The target is an SHSP domain-containing protein from Fomitopsidaceae, possibly just one domain of it.

Target sequence: MFMQRSSEQYTFCARVPKGLSTEMVTVYVKRGCRLAVVADAWHLEHDAHCKWEIGFTPGDVNLSAVHVLLDASGNLTLNVPRRGLVSEEHALPTFL

Starting minibinder: SEREEKLKRLRRWRESIVEILEEVSEMIKEGDFVEFRISSFFEDLHAMSSRPGNFHEMSGEELEEILKKRIEYIDEKIEELQQ

All structures and binding outcomes here are computational predictions, and none has been measured.

If Glu2 to Arg, Arg37 to Tyr and Phe42 to Tyr are applied to the binder, predicted binding goes up. The starting design has no reliable docking position, but now Tyr37, on the binder's first strand, packs on target Tyr28, and Tyr42, in a loop, lies against target Glu23. Arg2 makes no steady contact. The tyrosines may help seat the binder, though neither is tested alone. This variant becomes the parent sequence.

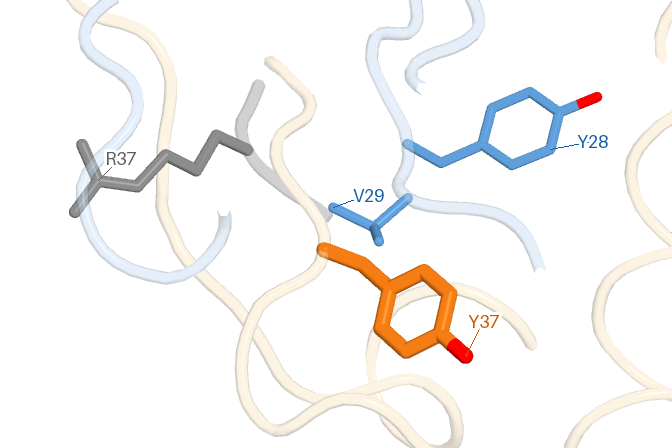
Arg37 to Tyr near target Tyr28 and Val29, with the old binder laid onto the new pose, the old side chain gray, the new one orange and target residues blue. Only one of the repeated predictions is pictured each time, with dashes for its possible hydrogen bonds; the text goes by what most predictions agree on, which may be fewer bonds.

Glu19 to Phe with Leu63 to Glu is predicted to leave the binder holding the target far less tightly, and the pose becomes uncertain. Glu19, on the first helix, had grazed target Lys51, and Leu63, on the second, target Thr26 and Tyr28. Removing an acid near a lysine or putting a charge in a hydrophobic position could each be costly. The parent sequence stays.

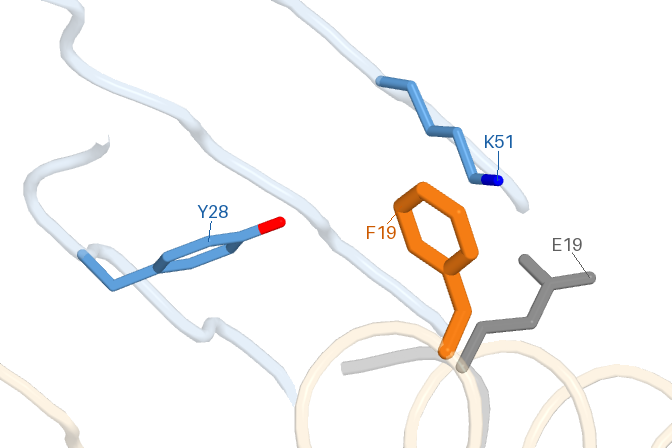
Glu19 to Phe, with target Tyr28 and Lys51.

Within the binder, Arg12 to Gln and Gly53 to Val increase the predicted affinity. Position 12 has no steady contact either way. In the loop, Gly53 only brushed target Thr22 and Leu70, whereas Val53 packs on the former and makes a backbone hydrogen bond with the latter. Binder Phe55 gains a backbone bond to target Val68 too. Valine favors an extended chain, which may help this loop pair with the target's strand. Both mutations are kept.

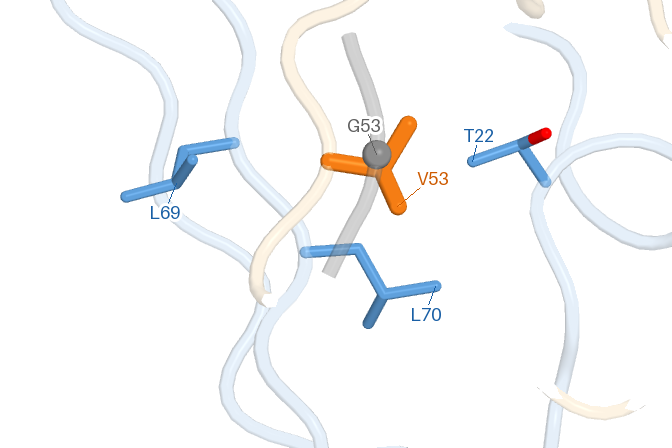
Gly53 to Val, with target Thr22, Leu69 and Leu70.

What Arg9 to Asn, Trp13 to Phe and Phe55 to Leu produce is weaker predicted binding, with a shifted pose. On the first helix, Asn9 gains hydrogen bonds to the target backbone, and Phe13 still touches target Trp42. Phe55 had covered target Thr22, Val25, Val27, Val68 and Leu70, but leucine reaches only Val27 and Val68, suggesting an underfilled hydrophobic patch. None is retained.

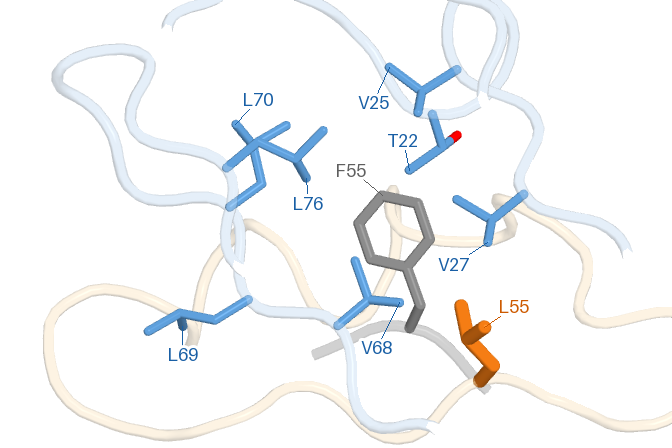
Phe55 to Leu, with target Thr22, Val25, Val27, Val68 and Leu70.

If the binder takes Val24 to Leu, Phe36 to Met and Asn54 to Glu, predicted binding stays about flat. Leu24, like the valine, has no steady contact. Met36 packs on target Ser64 to Val66, and Glu54 keeps the asparagine's hydrogen bond to target His67 while adding packing. Lost contacts elsewhere may offset these gains, and the parent sequence is unchanged.

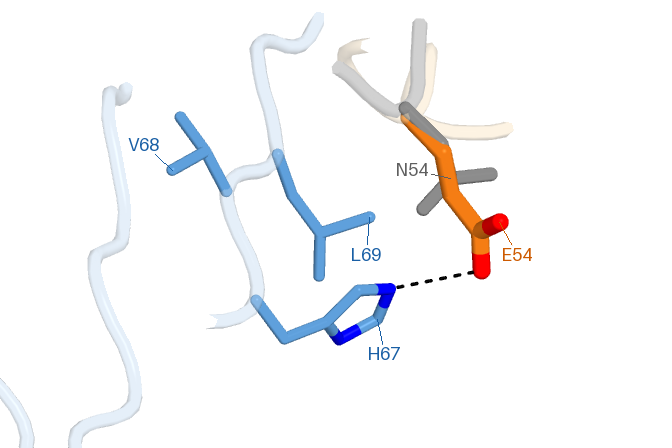
Asn54 to Glu, with target His67, Val68 and Leu69.

Phe41 to Met with Phe55 to Leu probably leaves the binder less tightly bound in the model. Position 41 has no steady contact before or after. Leu55 pairs its backbone with target Val66 instead of Val68, and binder Val53 moves from target Leu70 to Val68. The loop has slipped along the strand, as if the ring had held it in register. Both mutations are dropped.

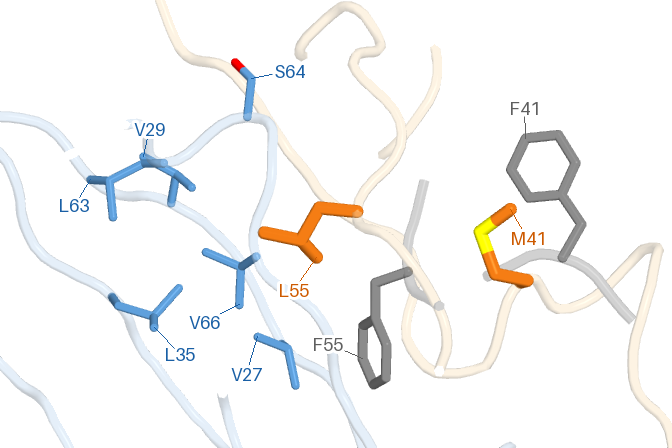
Phe55 to Leu and Phe41 to Met, with target Val27, Val29 and Val66 and the old binder laid onto the new pose.

In the same loop, Ser50 to Thr and Pro52 to Lys decrease the predicted affinity. Thr50 loses a light touch on target Ala72. Pro52 had packed on target Leu69 and Asp71, while lysine only skims Leu70 and Asp71, with no salt bridge. The compact, rigid proline seems the better fit, and the parent sequence stands.

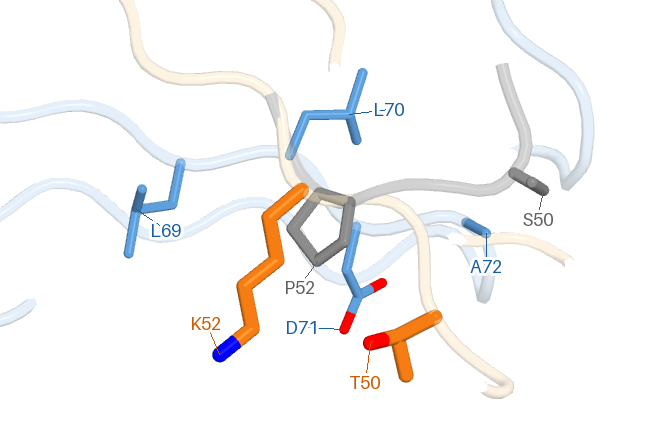
Pro52 to Lys and Ser50 to Thr, with target Leu69, Leu70, Asp71 and Ala72.

What Met48 to Pro and Phe55 to Leu yield is weaker predicted binding. Pro48 gives up only marginal contact with target Leu20 and Ser21. Leu55 again loses target Val25 and Leu70 and pairs with Val66 as the pose shifts. The repeated slip points toward the leucine, and the variant is set aside.

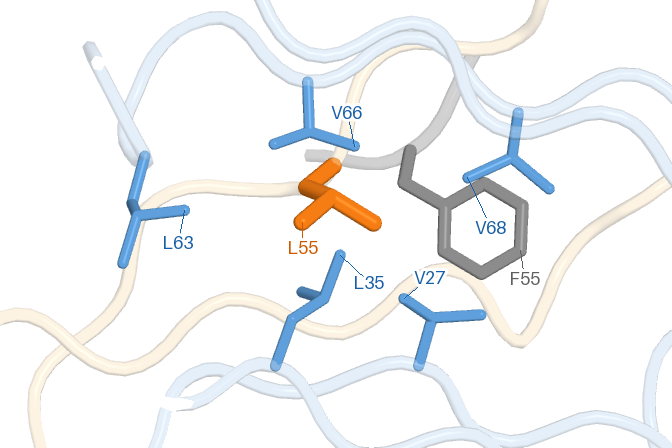
Phe55 to Leu, with target Val27, Val66 and Val68 and the old binder laid onto the new pose.

If Arg9 to Asn, Ile38 to Thr and Phe55 to Leu are combined, predicted binding falls sharply, and no dependable pose remains. Ile38 had paired its backbone with target Val27, which binder Phe55 also touches. Disturbing both may be too much for that patch, though the cause cannot be isolated. Nothing carries forward.

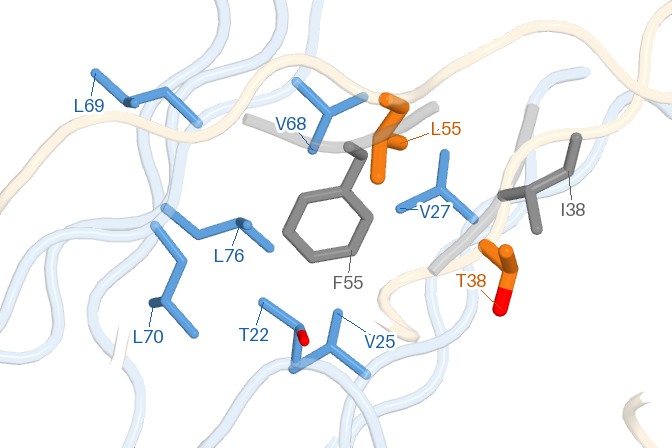
Phe55 to Leu and Ile38 to Thr, with target Val25, Val27, Val68 and Leu70 and the variant laid onto the earlier pose.

Glu5 to Gln, Arg9 to Asn and Met48 to Pro are expected to leave the binder more tightly bound. Glu5 sat close to the like charge of target Glu45, whereas neutral Gln5 packs on Glu45 and His46 and hydrogen-bonds to Asp47. Asn9 keeps the arginine's packing on target Trp42, and its amide bonds to the backbone of Leu44 and His46. Binder Arg2 gains a salt bridge with target Glu45, while Pro48 has no steady contact. Less repulsion and more hydrogen bonding plausibly explain the gain. All three join the parent sequence, casting more suspicion on Leu55, which accompanied Asn9 and Pro48 before.

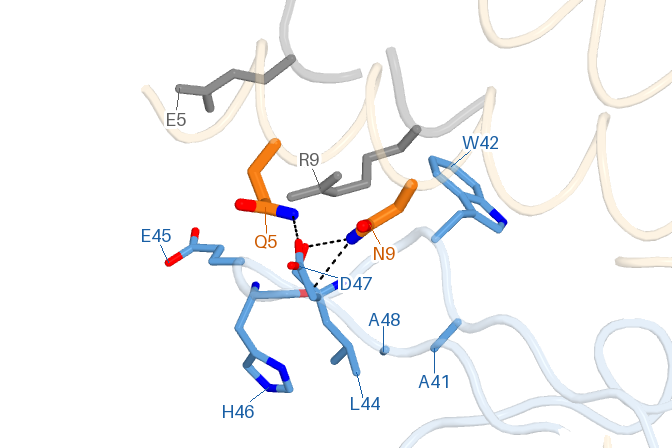
Arg9 to Asn and Glu5 to Gln, with target Trp42, Leu44, Glu45, His46 and Asp47.

On the first helix, Trp13 to Val and Glu23 to Leu greatly decrease the predicted affinity, leaving the pose unresolved. Trp13 had spanned target Glu23, Met24, Asp40 and Trp42, a reach valine lacks. The binder's Glu23 had a hydrogen bond to target Tyr28 and a salt bridge with Lys30, which a leucine side chain cannot form. Either loss could matter, and both original residues stay.

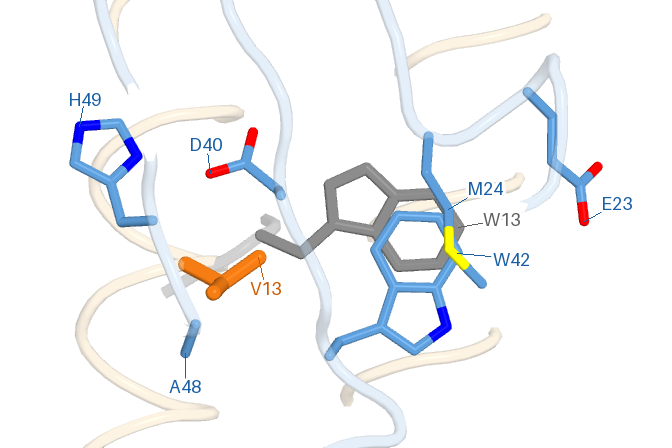
Trp13 to Val, with target Glu23, Met24, Asp40 and Trp42.

What Gln5 to Arg, Phe55 to Tyr and Lys68 to Arg give is much weaker predicted binding. Arg5 still packs on target Glu45 but loses His46 and Asp47, and binder position 68 remains without steady contact. Tyr55 retains only target Val68, perhaps because its hydroxyl suits the hydrophobic patch poorly. The variant is discarded.

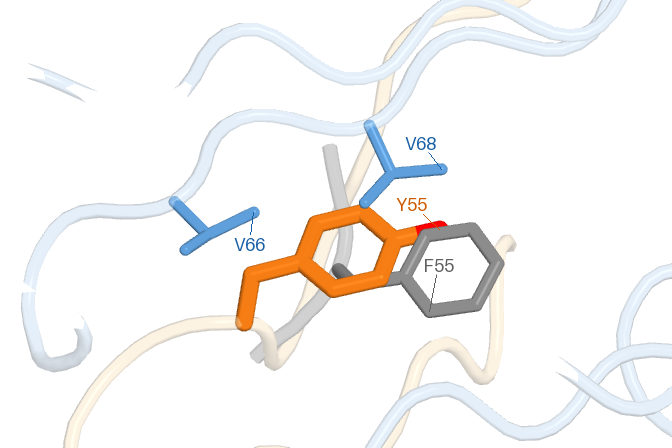
Phe55 to Tyr, with target Val66 and Val68 and the old binder laid onto the new pose.

If Gln12 to Thr and Phe36 to Ser are applied, predicted binding drops steeply. Thr12 packs on target His49 as the glutamine did, but Ser36 loses the phenylalanine's contact with target Tyr28. Since methionine was tolerated here earlier, this strand position may need hydrophobic bulk more than a ring. The parent sequence holds.

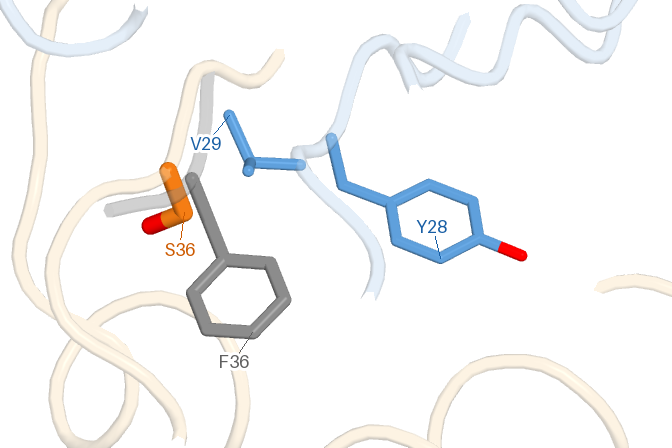
Phe36 to Ser, with target Tyr28 and Val29.

Ser49 to Pro with Asn54 to Glu probably leaves the binder more tightly bound in the model. Ser49 only grazed target Ala72, and Pro49 also brushes Leu20 and Thr22, while binder Pro48 now packs on target Gly19. Asn54 had been barely touching target Val68 and Leu69, whereas Glu54 packs on His67 and hydrogen-bonds to it. Glu54 appeared earlier in a variant with no net gain, so a stiffer loop may contribute. Both enter the parent sequence.

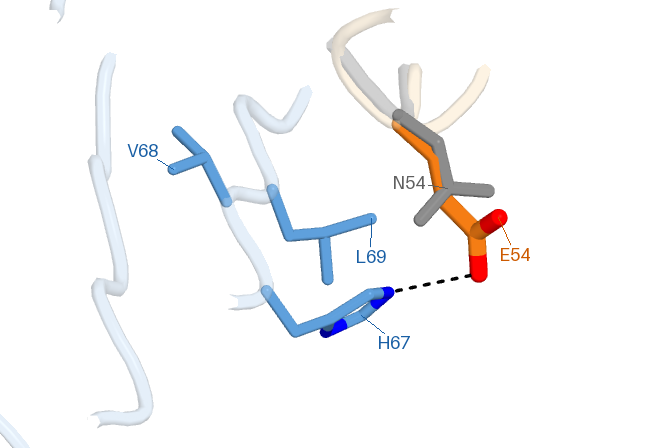
Asn54 to Glu, with target His67, Val68 and Leu69.

Within the binder, Ile38 to Thr, Glu57 to Lys and Tyr73 to Trp hardly alter the predicted affinity. Thr38 skims target Val25 and Val27 as isoleucine did. Lys57, on the second strand, turns a light touch into a hydrogen bond with the backbone of target Ser64, and Trp73, on the second helix, packs more fully on target Trp42. The contacts do not explain the lack of gain, and none is adopted.

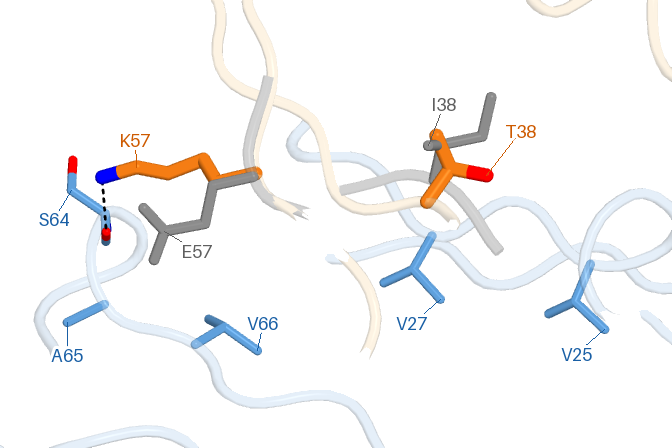
Ile38 to Thr and Glu57 to Lys, with target Val25, Val27, Ser64, Ala65 and Val66.

What Glu35 to Ile, Phe55 to Leu and Glu57 to Lys produce is far weaker predicted binding. Ile35 gains a backbone bond with target Val29, and Lys57 again reaches Ser64. Leu55 stays in register but loses target Val27 and Leu70, while binder Arg2 and Gln5 lose their polar bonds to target Glu45 and Asp47. These losses seem to outweigh the gains, so the parent sequence stays.

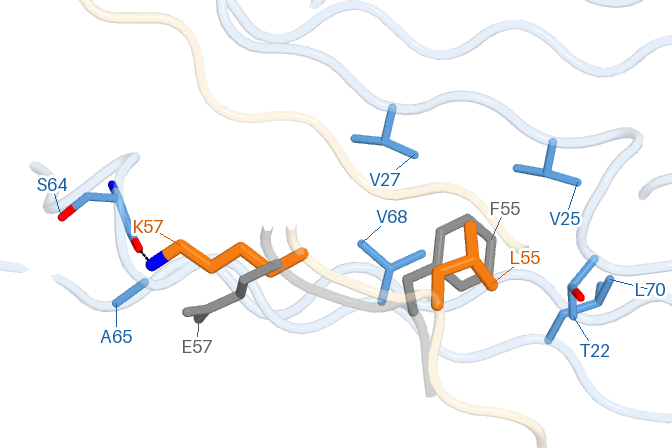
Phe55 to Leu and Glu57 to Lys, with target Val25, Val27, Ser64, Val68 and Leu70.

If Ser40 to Pro and Phe55 to Leu are applied, predicted binding goes down sharply. Pro40 loses the serine's packing on target Thr22, and Leu55 again misses target Val27 and Leu70. Proline may also strain this loop, so the leucine need not account for everything. Neither is kept.

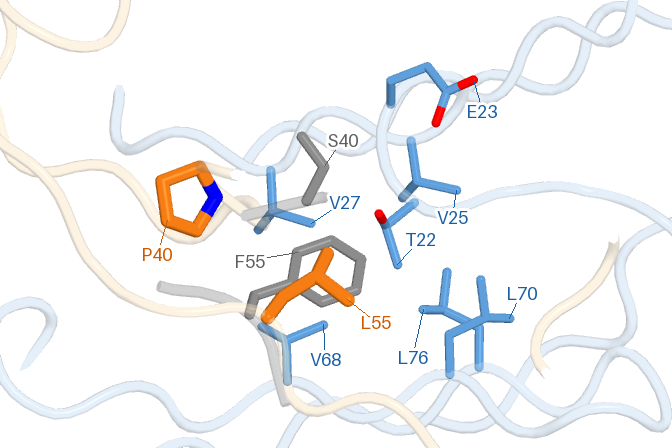
Phe55 to Leu and Ser40 to Pro, with target Thr22, Val25, Val27, Val68 and Leu70.

Arg2 to Gln, Glu57 to Asp and Arg70 to Ile are predicted to leave the binder about as tightly bound. Gln2 replaces the salt bridge to target Glu45 with a hydrogen bond, apparently an adequate substitute. Asp57 just touches target Ser64, and Ile70 only grazes target Glu23, where the arginine had packed. The parent sequence is retained.

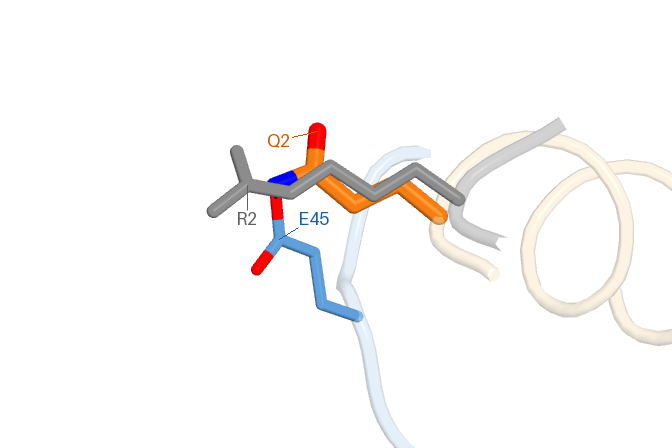
Arg2 to Gln, with target Glu45.

The best design overall is the variant that added Pro49 and Glu54. It has a confident modelled interface and is predicted to bind far better than the start. It also carries Arg2, Gln5, Asn9, Gln12, Tyr37, Tyr42, Pro48 and Val53.

Final sequence: SRREQKLKNLRQWRESIVEILEEVSEMIKEGDFVEFYISSFYEDLHAPPSRPVEFHEMSGEELEEILKKRIEYIDEKIEELQQ

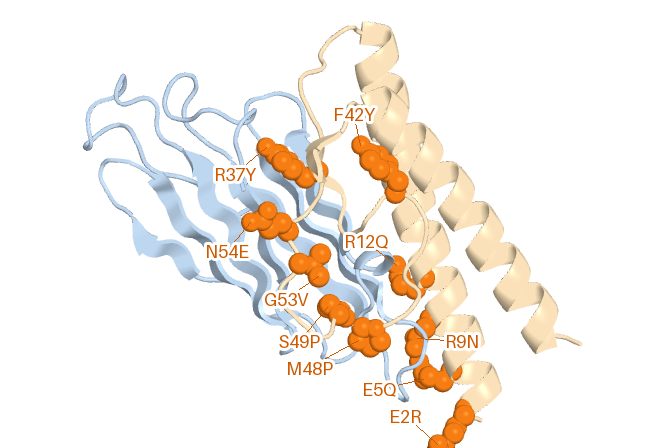
The whole final complex, with the target pale blue, the binder pale orange and side chains that differ from the start as orange spheres.

The predictions favor a binder that pairs its backbone with the target's strands, through Tyr37 at target Val27 and through Val53 and Phe55 at target Leu70 and Val68. Phe55 appears to be the anchor, covering target Val25, Val27, Val68 and Leu70. Every variant with leucine or tyrosine there fares worse, although neither is tested alone. Around it, the models favor prolines at binder positions 48, 49 and 52, a hydrogen-bonding residue at 54 for target His67, and hydrophobic bulk at 36.

Along the binder's first helix, the predictions favor a large aromatic at 13 against target Trp42, neutral amides at 5 and 9 for the target loop from Leu44 to Asp47, and arginine or glutamine at 2 for target Glu45. Acids at binder positions 19 and 23 complement target Lys51 and Lys30. The changes to avoid, judging from combined mutations, are shrinking the aromatic anchors, making those acids hydrophobic, placing an acid beside target Glu45, and putting proline at binder position 40.